The target is a 2Fe-2S ferredoxin from Alphaproteobacteria.

Target sequence: MFQLIFILPDGTETLLSVHPGTNVMDVAISNDIEGISANCRGNCACSTCHVYVEPEWLERVGVASGMEEDILDFAPDAKPESRLCCQLVMSKPLDGLRLRIPDWQRWN

Starting nanobody, numbered sequentially along the chain: QVQLQESGGGLVQAGGSLRLSCTASGRTFGRSAMGWFRQAPGKEREFVATVRWSSGSTDYADSVKGRFTISRDNAKNTVYLQMNSLKPEDTAVYYCAASVIIDYVRYRKEVYWGQGTQVTVSS

Predicted complex (target, then binder):
């Protein structure tokens, strides 16, 4: 089991234990993490799984590229540290990963 | 404020073609990208195609590669989506989107959406 931390806009941290190889979006949906919506995983087609990678994790996680970068161009408040969490898979190098949830309404 | 107006939607038989247009009006300073998304009934909005404004580079969703082409006319602030070899599964409301950088120091941007244009592909 690996550790994954979601940081909500109010600063509240949610610590979750996840199986190796688990998709980060699936974890967020299964645990009702506010601010993350399902249903784009197969196409990488929406920005509703937008998260910020905490600074100490940027090098290990890497930056968005390809279609993910294209979709993030249209995400509210996208930053260089932005990722779509549907593109992140939990692995040993990412044990303890910290992700910040954007402060936005999913329809705005 | 930026306003986006889509046009060119309609009813077409499978195998046919349509060309969508999206014209931006108002302030478009700091243009970074324009693109198309679509939403079929009961589904979330999905990415279709984008063009980056400065470089002109384009990218497409896998489901439309080889069939759709995005292009731009900078002088008219217009982006086009040429849709060929249309399939019933392409039926959706197509939305134009524009990403505009409003603060380069803080790396802030705004995203504007059109009202959408209906594309219906019949068997």
């Amino acid at each position: 089991m690996f550790q994954l931390i979601f940081i909500l806009p109010d600063g509240t941290e949610t610590l979750l234990s996840v199986h190796p190889g688990t998709n980060v979006m699936d974890v967020a949906i299964s645990n009702d993490i506010e601010g993350i919506s399902a249903n784009c995983r197969g196409n990488c087609a929406c920005s509703t799984c937008h998260v910020y990678v905490e600074p100490e994790w940027l090098e290990r996680v890497g930056v968005a590229s390809g279609m993910e970068e294209d979709i993030l161009d249209f995400a509210p408040d996208a930053k260089p540290e932005s990722r779509l969490c549907c593109q992140l898979v939990m692995s040993k190098p990412l044990d303890g990963l910290r992700l910040r949830i954007p402060d936005w309404q999913r329809w705005n | 404020q930026v306003q986006l107006q889509e046009s060119g939607g309609g009813l077409v038989q499978a195998g046919g073609s349509l060309r969508l247009s999206c014209t931006a009006s108002g302030r478009t300073f700091g243009r970074s990208a324009m693109g198309w998304f679509r939403q079929a009934p009961g589904k979330e909005r999905e990415f279709v195609a984008t063009v980056r404004w400065s470089s002109g580079s384009t990218d497409y969703a896998d489901s439309v590669k080889g069939r759709f082409t995005i292009s731009r006319d900078n002088a008219k602030n217009t982006v086009y989506l040429q849709m060929n070899s249309l399939k019933p599964e392409d039926t959706a409301v197509y939305y134009c989107a524009a990403s505009v950088i409003i603060d380069y120091v803080r790396y802030r941007k705004e995203v504007y959406w059109g009202q959408g244009t209906q594309v219906t592909v019949s068997s």

All structures and binding effects described here were computed, and none was measured.

The first round tried S54->D in the binder's CDR2, and predicted binding stayed about the same. Neither the serine nor the aspartate made a steady contact with the target, so the added charge probably lay too far from the interface to matter. The starting design remained the incumbent.

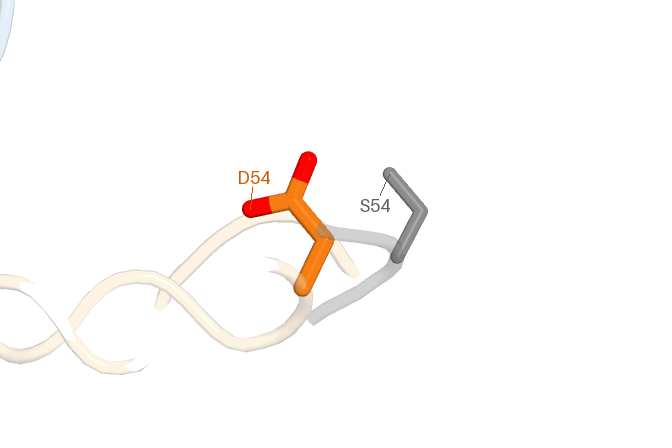
The S54->D site, with no target residue near enough to draw; close-ups show the old side chain in gray, the new one in orange and target residues in blue. The close-ups each come from a single predicted structure, whose polar contacts are dashed; the text follows the consensus of the predictions, so the two can differ.

With D59->M, also in CDR2, the modelled interaction got weaker. The binder's D59 had rested against D70 on a target helix, an awkward pairing of negative charges. Methionine removed that charge but brought a longer side chain, and the variant could not be placed on the target with confidence. Relieving the repulsion was apparently not enough, and the edit was dropped.

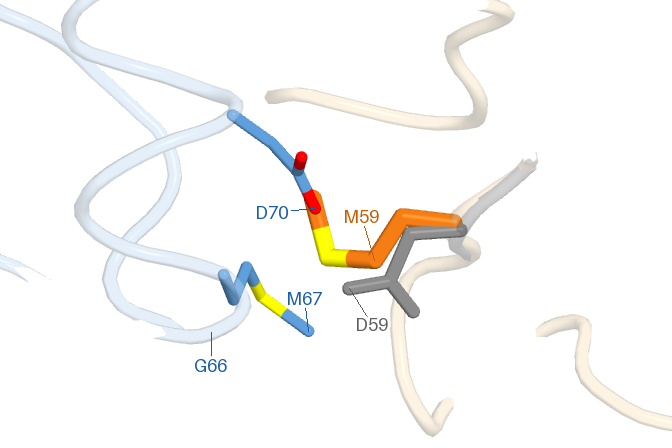
D59->M, overlaid on the earlier design's pose, with target G66, M67 and D70.

The next round combined D59->G in CDR2 with E110->P in CDR3, and computed binding went up. Glycine removed the like charge beside target D70 and only grazed that residue. At binder position 110, the glutamate had found no lasting partner, whereas proline lay against target W107, a common pairing of a proline ring with an aromatic face.

Elsewhere, binder T50 gained a hydrogen bond to target D73, and R52 settled against the same residue. Binder K109 lost its hydrogen bond to the D73 backbone and formed a backbone-to-backbone one with target D77. Binder F47 no longer packed against target A45, nor binder S99 against target F74. This round alone could not divide the credit between the edits, and both entered the new incumbent.

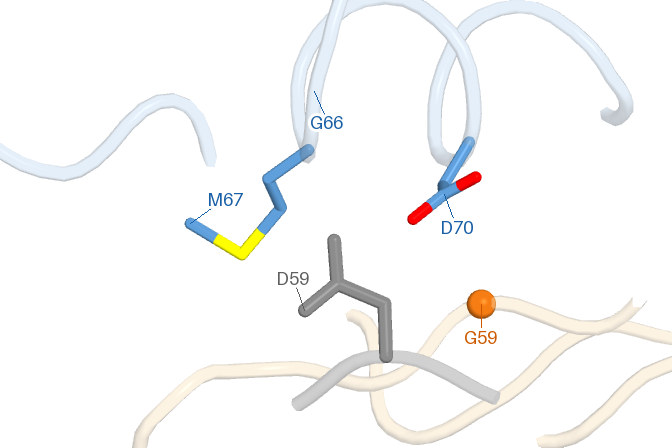
The D59->G edit beside target G66, M67 and D70.

R108->I in CDR3 gave a design predicted to bind more tightly. The arginine had formed a salt bridge with target D77 and leaned on target W107, and isoleucine kept only the tryptophan contact. Binder T50 also lost its hydrogen bond to target D73, and R52 its packing there. These losses did not explain the gain, though a compact hydrophobic side chain may suit the tryptophan better than a long, charged one. The edit was carried forward.

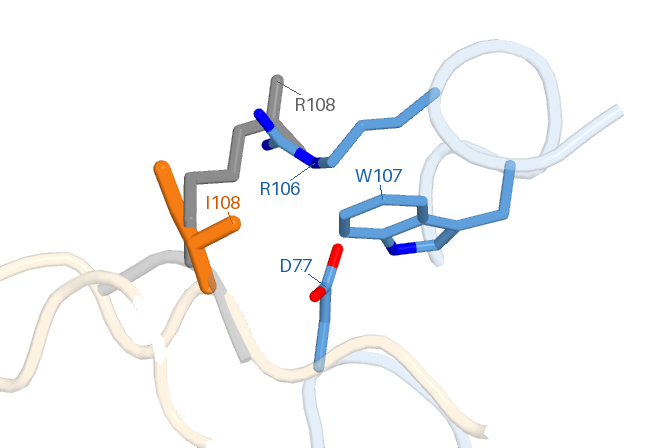
R108->I with target D77, R106 and W107.

After S99->K in CDR3, predicted binding was far weaker. The binder's serine had hydrogen-bonded to the backbone of target D73, and with lysine there was no reliable pose. A positive charge might seem a natural match for this acidic helix, but the existing bond depended on a short side chain close to the target's main chain, a geometry lysine probably could not reproduce. The incumbent kept S99.

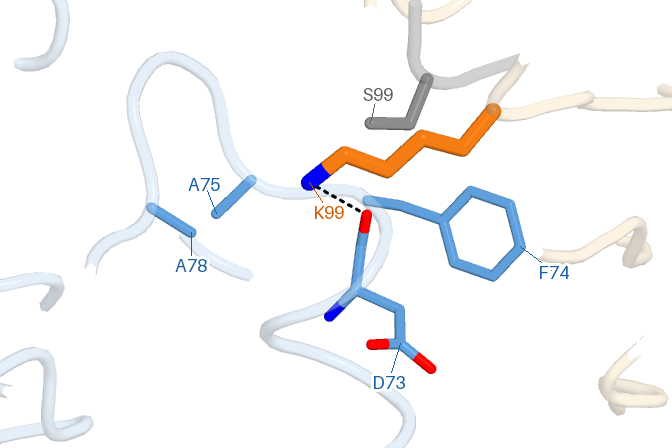
S99->K with target D73, F74, A75 and A78.

P110->E restored the original CDR3 residue, and computed binding went down sharply. Proline's contact with target W107 disappeared, and the glutamate again had no stable partner. The damage spread: binder I108 came away from W107, binder Y107 from target K79, and binder A33 from target D73. This reversal isolated the proline and showed that it mattered in the incumbent, perhaps because it both touched the tryptophan and stiffened CDR3 in a useful shape. P110 was retained.

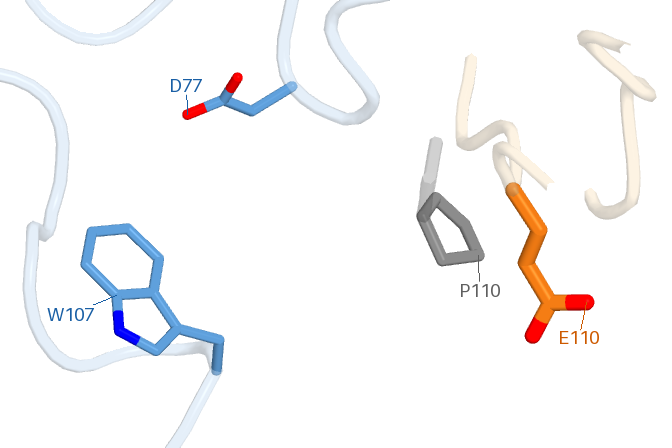
P110->E with target D77 and W107.

The CDR2 edit G59->K was expected to hurt binding badly. Where glycine had only brushed target D70, lysine packed against it, yet formed no salt bridge despite the opposite charge. Meanwhile, binder R52 lost its own salt bridge to D70. The lysine may have intruded on a better-placed pairing. With acidic, hydrophobic and basic side chains all now tried at position 59, size looked more important than charge, and the glycine stayed.

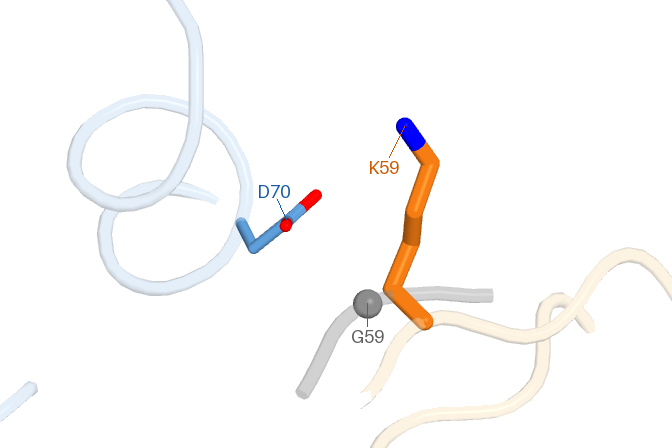
G59->K next to target D70.

A33->M in CDR1 made the modelled interaction much weaker. The binder's alanine had fitted against D73 and F74 on the target helix, while the methionine variant yielded no dependable placement. A methyl group may have been all that this spot could hold, so the edit was rejected.

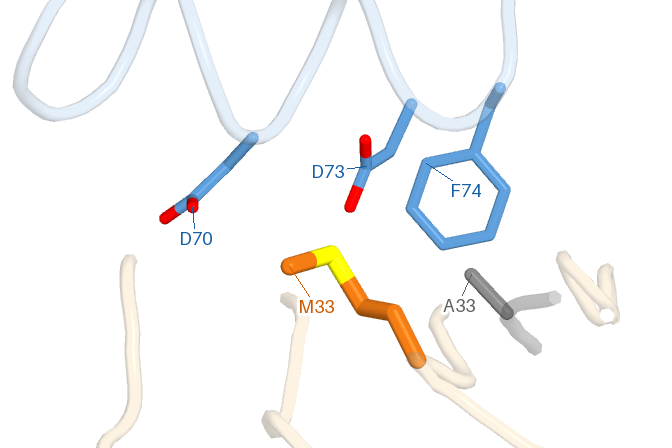
A33->M with target D70, D73 and F74.

A nearby CDR1 edit, G35->F, left the nanobody predicted to bind far more weakly. The glycine had made only glancing contact with target F74, which could suggest a gap for another aromatic ring to fill. However, no trustworthy pose emerged with phenylalanine. Binder A33, F37, T50, A97 and V111 already surrounded F74, so the space above the glycine was plausibly room that the target's own ring needed. The incumbent was unchanged.

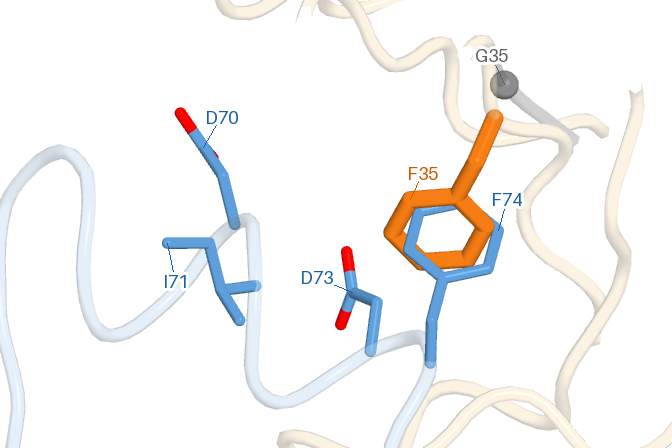
G35->F, superimposed on the earlier design's pose, with target D70, I71, D73 and F74.

When S99->G and I108->L were made together in CDR3, computed binding fell steeply. Glycine removed the hydroxyl that had bonded to the backbone of target D73, and leucine altered the branching of the side chain resting on target W107. The variant's position on the target was uncertain, so its contacts could not be read. Loss of the hydrogen bond was a reasonable suspect, but neither edit was tested alone, and neither was kept.

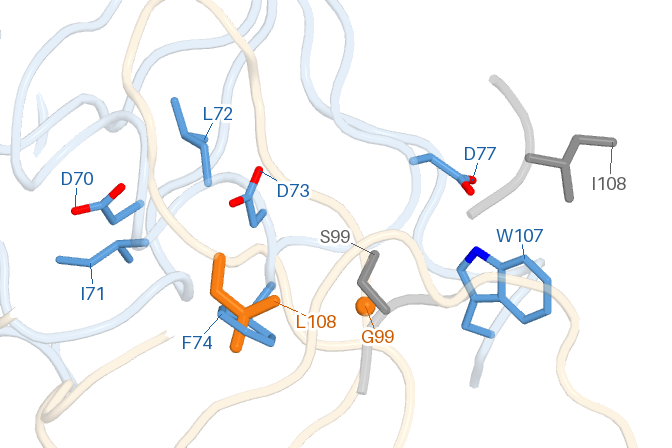
I108->L and S99->G, placed on the earlier design's pose, with target D70, I71, L72, D73, F74, D77 and W107.

Another CDR3 pair, S99->D and Y107->M, also gave much weaker predicted binding. Aspartate would normally be unable to donate serine's hydrogen bond to the target D73 backbone, and it brought a negative charge toward an acidic helix. Methionine replaced the binder tyrosine whose ring had lain against K79 and P80 in a target loop. Either change could have been responsible, and without a convincing pose there was no way to separate them. Both were discarded.

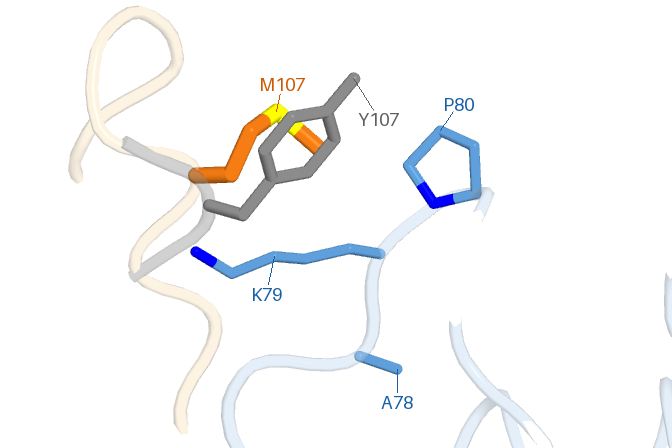
The Y107->M edit with target A78, K79 and P80.

With K109->S in CDR3, the modelled interaction got stronger. The binder's lysine had held target D77 through its main chain, with no salt bridge from its charged tip. Serine preserved that backbone bonding and added a side-chain hydrogen bond to the backbone of D77. Binder T50 also regained its hydrogen bond to target D73, and R52 its packing there. A short hydroxyl side chain seemed to suit this close approach to the target loop better than a long basic one, and the variant became the incumbent.

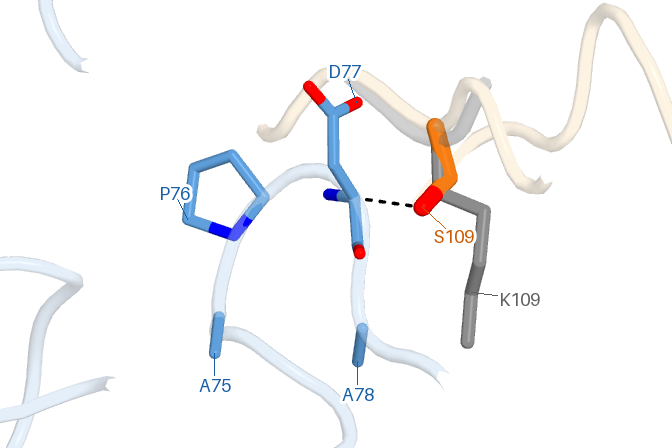
K109->S with target A75, P76, D77 and A78.

For S99->Y in CDR3, computed binding went down by a wide margin. Tyrosine retained a hydroxyl, but at the far end of a bulky ring, where it was unlikely to replace serine's bond to the target D73 backbone. The complex could not be modelled with confidence. Every substitution tried here, alone or in a pair, was consistent with a need for a small hydrogen-bond donor, and S99 stayed.

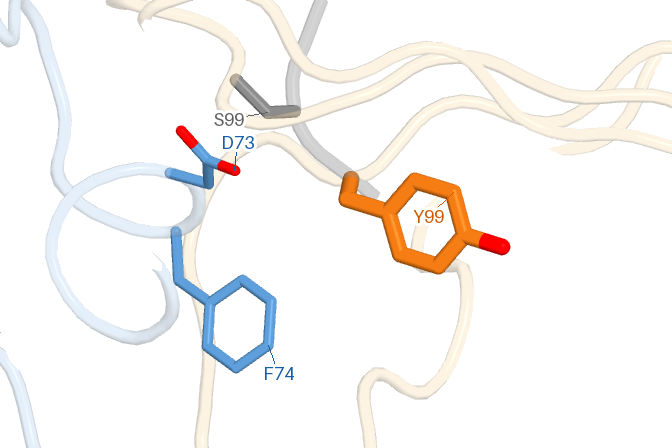
S99->Y with target D73 and F74.

The CDR3 edit V111->E was predicted to weaken binding greatly. The binder's valine had sat against target F74 and P76, both nonpolar, and the glutamate variant found no well-defined pose. Burying a carboxylate against those rings would cost it its surrounding water and offer little in return, which was the likely problem. The valine was kept.

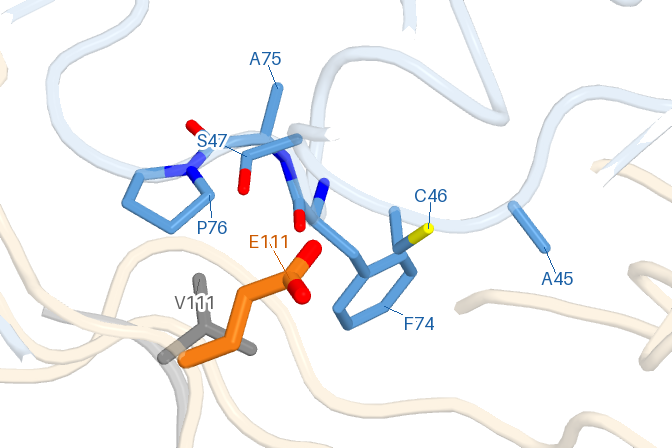
V111->E, mapped onto the earlier design's pose, with target A45, C46, S47, F74, A75 and P76.

Pairing A33->S in CDR1 with G59->L in CDR2 made the modelled interaction far weaker. Serine put a polar group where alanine had touched target D73 and F74, and leucine added bulk where glycine had scarcely reached target D70. The resulting pose was too uncertain to interpret. The outcome fitted the earlier signs of limited room at both binder positions, but could not be assigned to either edit, and the incumbent stood.

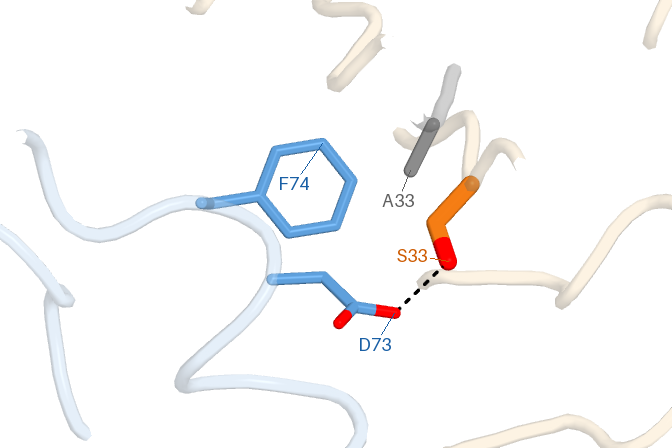
The A33->S edit with target D73 and F74.

Following P110->L in CDR3, predicted binding was weaker. Although hydrophobic, leucine did not take over proline's contact with target W107 or make any other steady one. Binder S99 gained packing against target F74, but T50 lost its hydrogen bond to target D73, and framework E44 came away from target C40 and R41. Since both glutamate and leucine fell short, proline's ring shape or backbone restraint probably counted for more than hydrophobicity alone. The edit was not adopted.

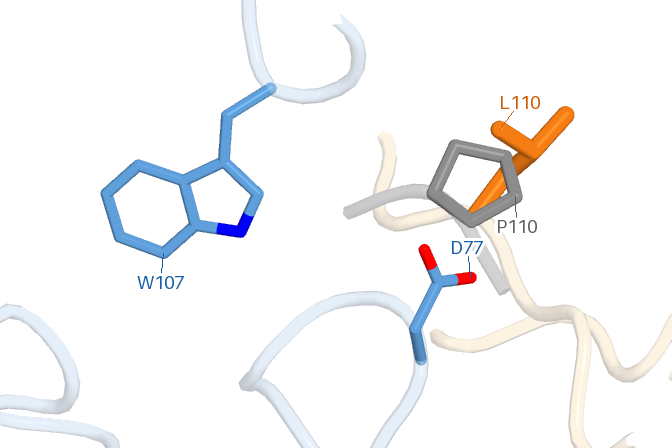
P110->L with target D77 and W107.

The best design overall carried D59->G, R108->I, K109->S and E110->P. It was predicted to bind far more tightly than the starting nanobody, and its interface was modelled with confidence.

Final sequence: QVQLQESGGGLVQAGGSLRLSCTASGRTFGRSAMGWFRQAPGKEREFVATVRWSSGSTGYADSVKGRFTISRDNAKNTVYLQMNSLKPEDTAVYYCAASVIIDYVRYISPVYWGQGTQVTVSS

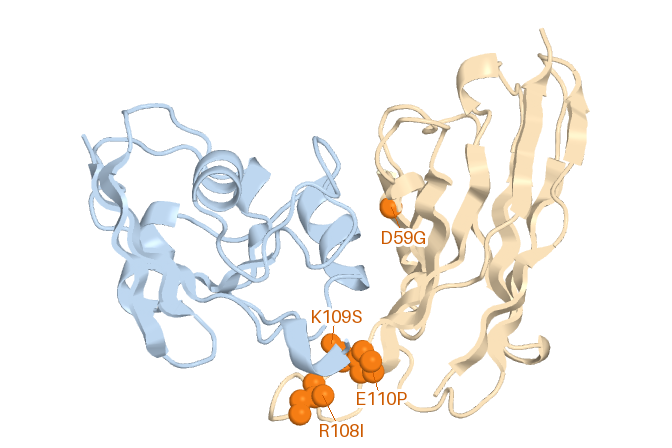
The whole final complex, with the target in pale blue, the binder in pale orange and side chains that differ from the start as orange spheres.

The predictions favored a close-fitting, largely nonpolar pocket around target F74, lined by binder A33, F37, T50, A97 and V111, with G35 leaving room. Along the same target helix, binder F47 covered M67, D70 and I71, while R52 formed salt bridges with D70 and D73. Target D73 also took hydrogen bonds from the small hydroxyl side chains of binder T50 and S99. Binder E44 met target N39, C40 and R41, and binder Y107 lay on target K79 and P80, though neither position was tested alone.

In CDR3, the predictions favored isoleucine at 108 and proline at 110 against target W107, with serine at 109 bonding to the backbone of target D77. In CDR2, glycine was the preferred residue among those tried at 59. The changes to avoid were added bulk at binder positions 33, 35 and 59, a negative charge at 111, and replacement of S99 or P110. Adding lysine near the target's acidic helix was computed to hurt at both 59 and 99, suggesting that fit and hydrogen-bond geometry mattered more on this surface than simply matching charges.